Editing a nanobody against a Thalassospira protein

The target is a carboxymuconolactone decarboxylase-like domain-containing protein from Thalassospira.

Target sequence: MSRFDVPKSSPKIFEAMLGLATSLEDSPQIPRVLRDLVECRVSQINGCSHCLRMHAKSHADHGGDAIKVTMLAVWRAAKGYDEAERAALDWAECLTEAVDQDRISQSYRKLVDHFEEDAISELTCIISTMNAWNRLGIAQHELA

Starting nanobody, numbered sequentially rather than by an antibody scheme: EVQLVESGGGLVQAGGSLRLSCVASGIDVEDSALAWYRQPPGNERDWVATIFREATFYADSVKGRFTVSRDNAKNTLYLQMNSLEPEDTATYYCWDFFNYIWGQGTLVTVSS

Computed backbone of the complex, before any changes:
Amino acid sequence: MSRFDVPKSSPKIFEAMLGLATSLEDSPQIPRVLRDLVECRVSQINGCSHCLRMHAKSHADHGGDAIKVTMLAVWRAAKGYDEAERAALDWAECLTEAVDQDRISQSYRKLVDHFEEDAISELTCIISTMNAWNRLGIAQHELA
Amino acid sequence: EVQLVESGGGLVQAGGSLRLSCVASGIDVEDSALAWYRQPPGNERDWVATIFREATFYADSVKGRFTVSRDNAKNTLYLQMNSLEPEDTATYYCWDFFNYIWGQGTLVTVSS
């Protein structure tokens, strides 16, 4: 059941958000499978079941290894994630959970070992945008 | 149930034009955020164009050559492709942003 509908009630704002989403689709520097994985993790943390379902499906559609989504909640302890994936997932958690500047600085130092500045900027926008979509989804929909 | 069915693909010579259609059911295209993607042989799906209400968005690689539009009465999304090049060869899919539903795809082959 829906509480309200952002695209219907706020179409100009939704258009702007859609523009941001489509900008992330053009000339991506973050591999699609990695982006899907990060979006799944952010959606898990924020408790957006609809978003998690969508991005898990997207991960599979892009040829991602299904076990990586299955084990994602325990990725720190699980095998099968390479160091770039671990750095990206850590960054996603830092920026989604309560702010801790020392934690963010430590995560950033690992991130620069695997990604150039433009890729880090894009990854940060992916995470920020996913958080915004998660909040809109949670707010608009009752639990199913 | 939401369904998207693409059509209009085929073989066309470089420089030619082609119009793809995506007939929707289970949603109203007027109120939907819909997109075209393409998957070149052996490659990932690439975003092509998006439409929502009066807003349209295009990948840099197709700006000026492709136009996304819709016909609300026919509940159909269109992609008009002009000045086609061999690099445009791909299976083209329509996609529903809200439901994360793909169509089956329609193959476009551009010969030199």

Every structure and every effect on binding described here is computed, not measured.

1. What does p.Phe52Met + p.Ala59Leu + p.Tyr100Asp do to the starting nanobody? The modelled interface deteriorates sharply. Originally, Phe52 in CDR2 rests against a largely nonpolar target patch of Pro7, Pro11, Phe14, Glu15 and Leu18, Ala59 grazes the target's Asp26, and Tyr100 in CDR3 meets its Met54. The candidate has no reliable pose, so its contacts are unknown. Losing both aromatic rings is a plausible cause, but the edits cannot be separated.

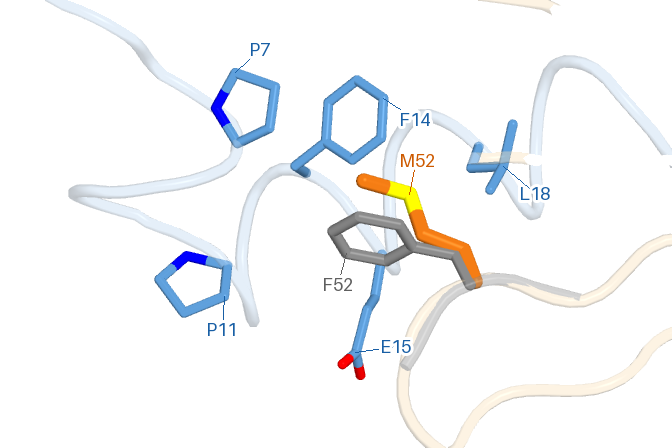
The p.Phe52Met edit is overlaid on the earlier pose, with the old side chain gray, the new one orange, and target Pro7, Pro11, Phe14, Glu15 and Leu18 blue. In every panel, a dashed line is a polar contact in that particular model; the discussion ignores those that don't recur across predictions.

2. How does p.Arg53Met + p.Phe97Leu + p.Phe98Thr fare? This candidate also brings a large deterioration and cannot be placed with confidence. In the incumbent, still the starting design, Arg53 of CDR2 touches target Pro11. In CDR3, Phe97 meets target Phe14, Leu18 and Trp133, while Phe98 meets Pro7 and Phe14. Shrinking both rings may leave this greasy surface poorly covered, though losing the arginine could matter too.

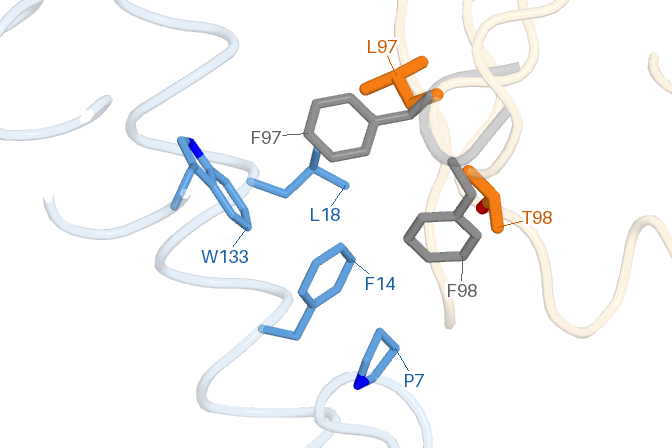
The p.Phe97Leu + p.Phe98Thr edits are overlaid on the earlier pose beside target Pro7, Phe14, Leu18 and Trp133.

3. What comes of p.Ala33Val + p.Thr56Lys + p.Phe97Met, one edit in each CDR? The modelled interface improves, and this candidate becomes the incumbent. Where Ala33 only brushed target Phe14 and Leu18, the larger Val33 packs against both, perhaps filling a hydrophobic gap. Met97 keeps target Leu18 and Trp133 but gives up Phe14, and position 56 makes no lasting contact either way. Elsewhere, binder Tyr100 gains contact with target Lys57 and a hydrogen bond to Asp61, while binder Thr50 and Arg53 lose their packing against Leu18 and Pro11, respectively. No single edit can take the credit.

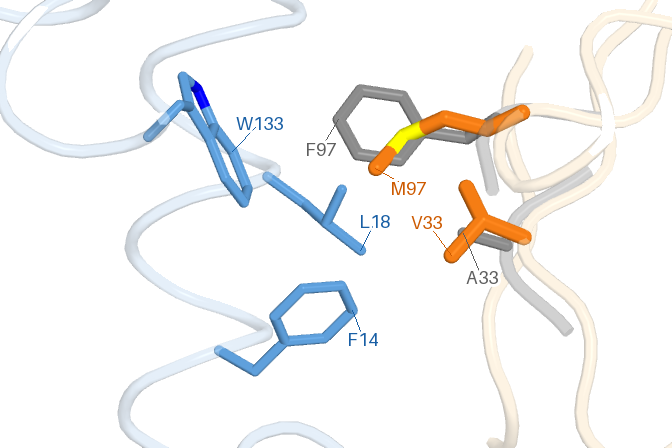
The p.Ala33Val + p.Phe97Met edits appear with target Phe14, Leu18 and Trp133.

4. What happens when p.Phe52Tyr adds a hydroxyl to this CDR2 ring? The modelled interface deteriorates severely. The incumbent's Phe52 lies against target Pro7, Phe14, Glu15 and Leu18, whereas the tyrosine version finds no dependable pose. Since the hydroxyl is the only change, it probably either crowds the patch or becomes buried without a hydrogen-bond partner.

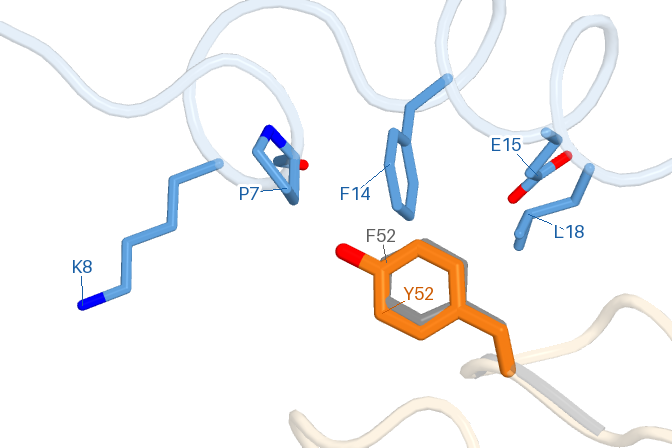
The p.Phe52Tyr edit is superimposed on the earlier pose near target Pro7, Lys8, Phe14, Glu15 and Leu18.

5. And p.Phe57His, further along CDR2? The result is a steep deterioration of the modelled interface. Phe57 spans Leu18, Gly19 and Thr22 on a target helix, but His57 retains only Thr22. Glycine leaves a flat spot on a helix, which a broad nonpolar ring likely covers better than a smaller, polar one. A new hydrogen bond from binder Tyr100 to target Ser58 does not make up the loss.

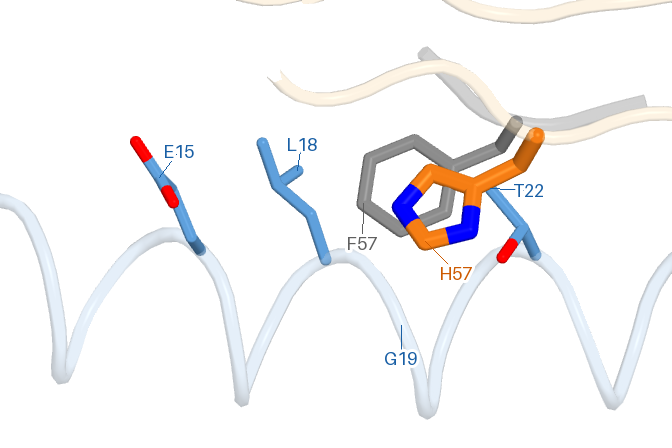
The p.Phe57His edit is shown with target Glu15, Leu18, Gly19 and Thr22.

6. How does CDR3 respond to p.Phe98Tyr? The modelled interface improves, and the edit is carried forward. Phe98 leaned on target Phe14, while Tyr98 instead sits against target His50 and forms a backbone hydrogen bond with it. The gain belongs to this edit and may reflect a more polar ring settling beside a more polar partner, although the contacts do not establish that the hydroxyl itself makes the bond.

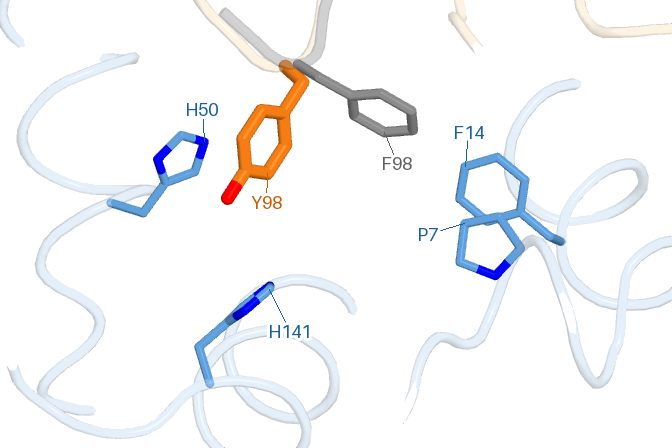
The p.Phe98Tyr edit appears among target Pro7, Phe14, His50 and His141.

7. What is the effect of p.Val29Ile + p.Ser32Ala + p.Phe52Trp? Together they improve the modelled interface, giving a new incumbent. Trp52 keeps target Pro7, Phe14, Glu15 and Leu18 and also reaches Pro11, though binder Tyr100 stops packing against target Asp61. Neither CDR1 position, 29 or 32, steadily touches the target before or after. Wider coverage by the indole ring is an appealing explanation, but that edit is never tested alone.

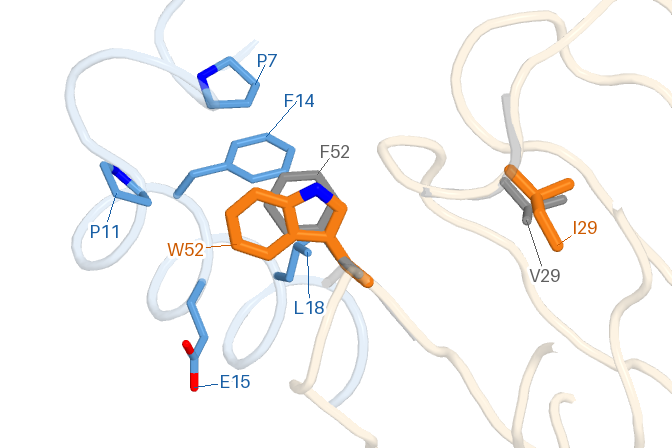
The p.Val29Ile + p.Phe52Trp edits are drawn with target Pro7, Pro11, Phe14, Glu15 and Leu18.

8. Where does p.Thr50His + p.Trp52Tyr + p.Phe57Tyr, all in CDR2, lead? The modelled interface deteriorates greatly, and no trustworthy pose emerges. In the incumbent, Thr50 and Phe57 share target Thr22, and Trp52 covers the patch around target Phe14. The candidate brings new polar ring groups to these close-packed sites. Tyrosine at 52 was already harmful alone, so the other edits are hard to judge.

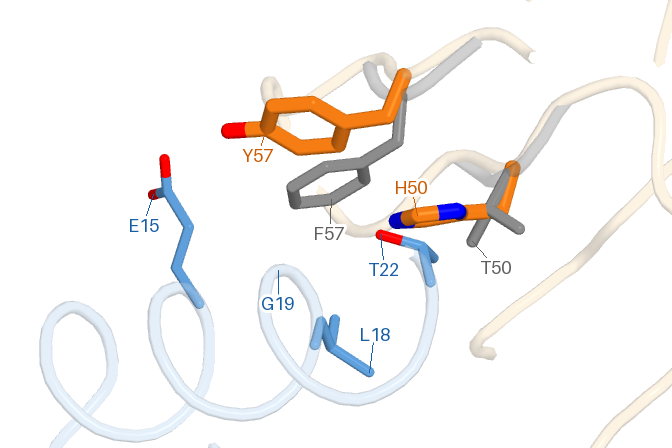
The p.Thr50His + p.Phe57Tyr edits are laid over the earlier pose beside target Glu15, Leu18, Gly19 and Thr22.

9. What does p.Tyr58Pro do in CDR2? The modelled interface is essentially unchanged, and the incumbent stays. Tyr58 only skims target Asp26, and Pro58 has no persistent contact. Even this drastic chemical swap seems tolerated, probably because the side chain contributes little to the interface.

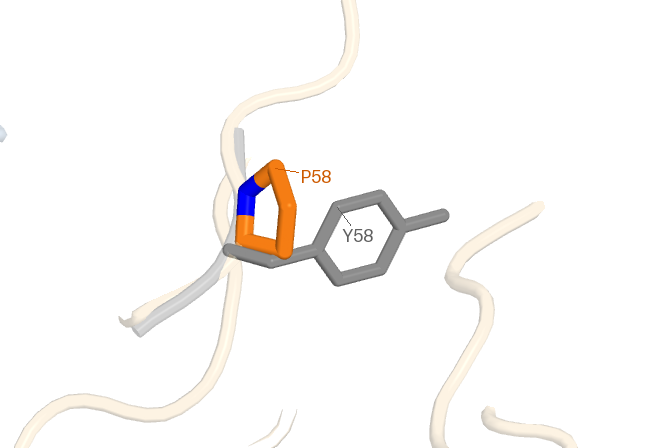
The p.Tyr58Pro edit is shown with no target residue near enough to draw.

10. How about editing three CDR2 neighbours with p.Phe57Met + p.Tyr58Phe + p.Ala59Phe? A large deterioration follows, leaving the candidate without a credible pose. The incumbent's Tyr58 and Ala59 merely graze target Asp26, but its Phe57 covers Leu18, Gly19 and Thr22. Losing that flat ring would fit the histidine result, though added bulk at 59 could also interfere.

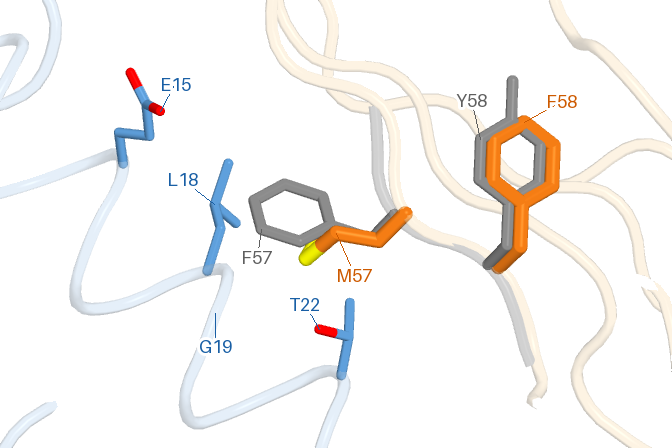
The p.Phe57Met + p.Tyr58Phe edits are overlaid on the earlier pose with target Glu15, Leu18, Gly19 and Thr22.

11. What follows from p.Arg53Tyr in CDR2? The modelled interface deteriorates drastically, and the nanobody's placement becomes uncertain. Binder Arg53 makes only glancing contact with target Pro7, Lys8 and Pro11, so the contacts do not explain an effect this large.

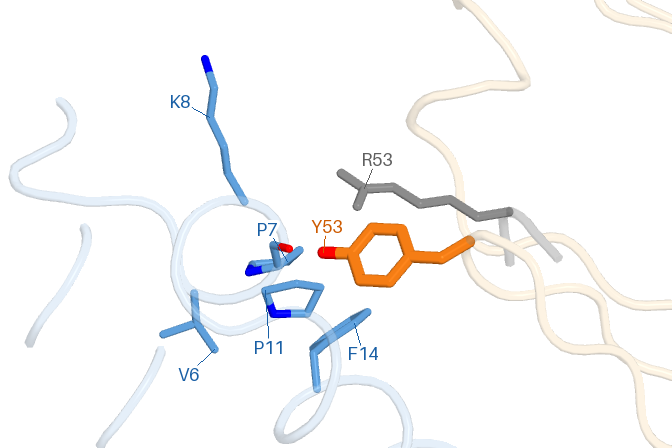
The p.Arg53Tyr edit is set on the earlier pose near target Val6, Pro7, Lys8, Pro11 and Phe14.

12. And p.Arg53Phe, the same ring without its hydroxyl? Again the modelled interface deteriorates sharply, with no reliable pose. The hydroxyl alone therefore cannot account for the previous result. A flexible, charged side chain may suit this rim beside target Pro7, Lys8 and Pro11, or help shape the binder's loop, but both ideas are conjecture.

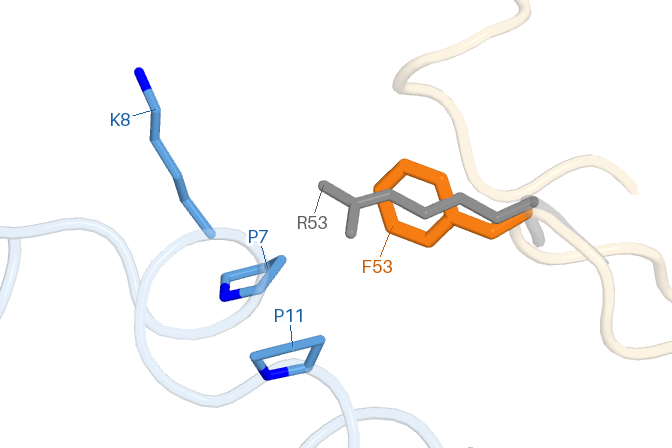
The p.Arg53Phe edit is superimposed on the earlier pose beside target Pro7, Lys8 and Pro11.

13. What does reworking CDR3 with p.Met97Phe + p.Tyr98Asn + p.Tyr100Phe bring? The modelled interface deteriorates. Position 97 trades target Leu18 for Met54, and Asn98 scarcely reaches target His50, losing the tyrosine's packing and backbone hydrogen bond. Phe100 keeps target Met54 and adds the target's His50, Arg53 and Lys57. That wider reach apparently fails to repay what is lost at 97 and 98.

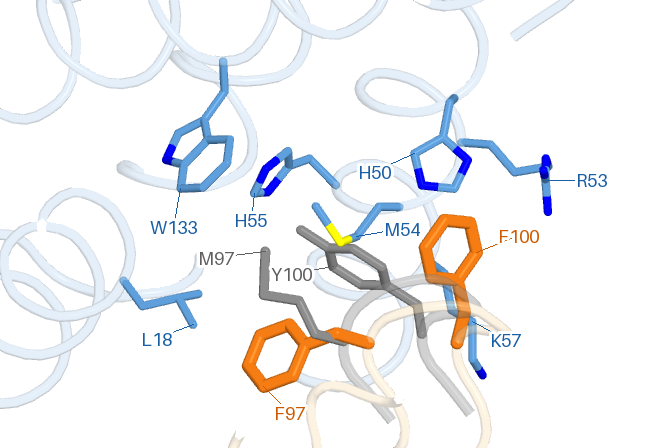
The p.Met97Phe + p.Tyr100Phe edits appear with target Leu18, His50, Arg53, Met54 and Lys57.

14. How does p.Trp52Leu + p.Asn99Tyr + p.Tyr100Met compare with the incumbent? Its modelled interface deteriorates heavily, and no pose is convincing. Leucine is hydrophobic but probably too small to replace Trp52 across the target patch from Pro7 to Leu18. In CDR3, the candidate also removes the ring resting on target Met54 and enlarges position 99, which had no stable contact, so the cause remains ambiguous.

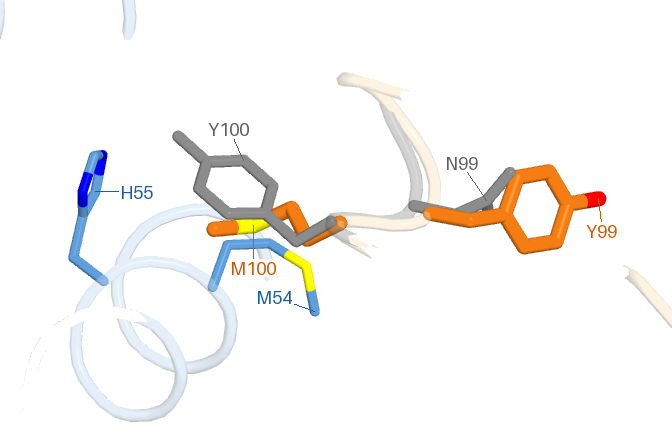
The p.Asn99Tyr + p.Tyr100Met edits are laid over the earlier pose near target Met54 and His55.

15. What about p.Trp52Leu + p.Met97Phe + p.Tyr100Gln? The deterioration is again large, with no dependable pose to inspect. In the incumbent, Trp52 and Met97 both touch target Leu18, and Tyr100 touches target Met54. Leucine at 52 is a suspect shared with the previous candidate, but so is the loss of the ring at 100.

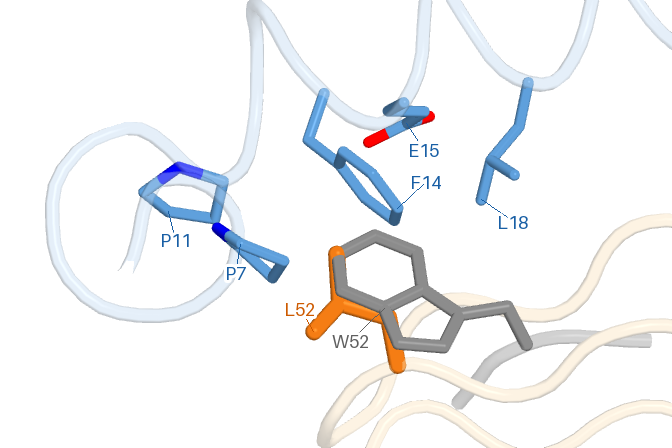
The p.Trp52Leu edit is shown with target Pro7, Pro11, Phe14, Glu15 and Leu18.

The best design overall is candidate 7, which carries p.Val29Ile + p.Ser32Ala + p.Ala33Val + p.Phe52Trp + p.Thr56Lys + p.Phe97Met + p.Phe98Tyr. Its modelled interface is confidently placed and greatly improved over the start.

Final sequence: EVQLVESGGGLVQAGGSLRLSCVASGIDIEDAVLAWYRQPPGNERDWVATIWREAKFYADSVKGRFTVSRDNAKNTLYLQMNSLEPEDTATYYCWDMYNYIWGQGTLVTVSS

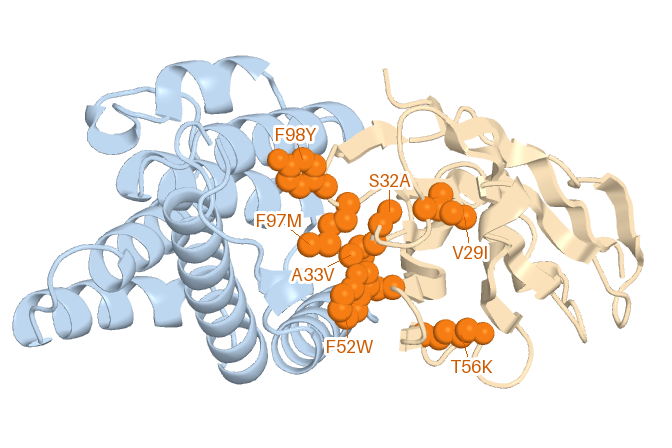
The whole final complex shows the target in pale blue and the binder in pale orange, with side chains that differ from the start as orange spheres.

The predictions favor a binder that covers the target's helical surface around Phe14 and Leu18 with nonpolar side chains. That means tryptophan or phenylalanine at binder position 52, and phenylalanine at 57 over target Leu18, Gly19 and Thr22. Binder Val33 and Met97, which arrived together, complete this packing. Nearby, the predictions prefer tyrosine at 98 against target His50, and the best design retains Tyr100 against target Met54.

The framework supplies contacts that no edit tests: Tyr37 hydrogen-bonds to target Glu25, Trp47 lies on Thr22, Glu25 and Asp26, and Asp60 makes a backbone hydrogen bond with target Asp26 despite their like charges.

Single edits argue against tyrosine at binder position 52, histidine at 57, and tyrosine or phenylalanine in place of Arg53, however lightly that arginine touches. Methionine or leucine at 52 and nonaromatic residues at 98 or 100 also look unfavorable in the predictions, though that evidence comes only from combined edits.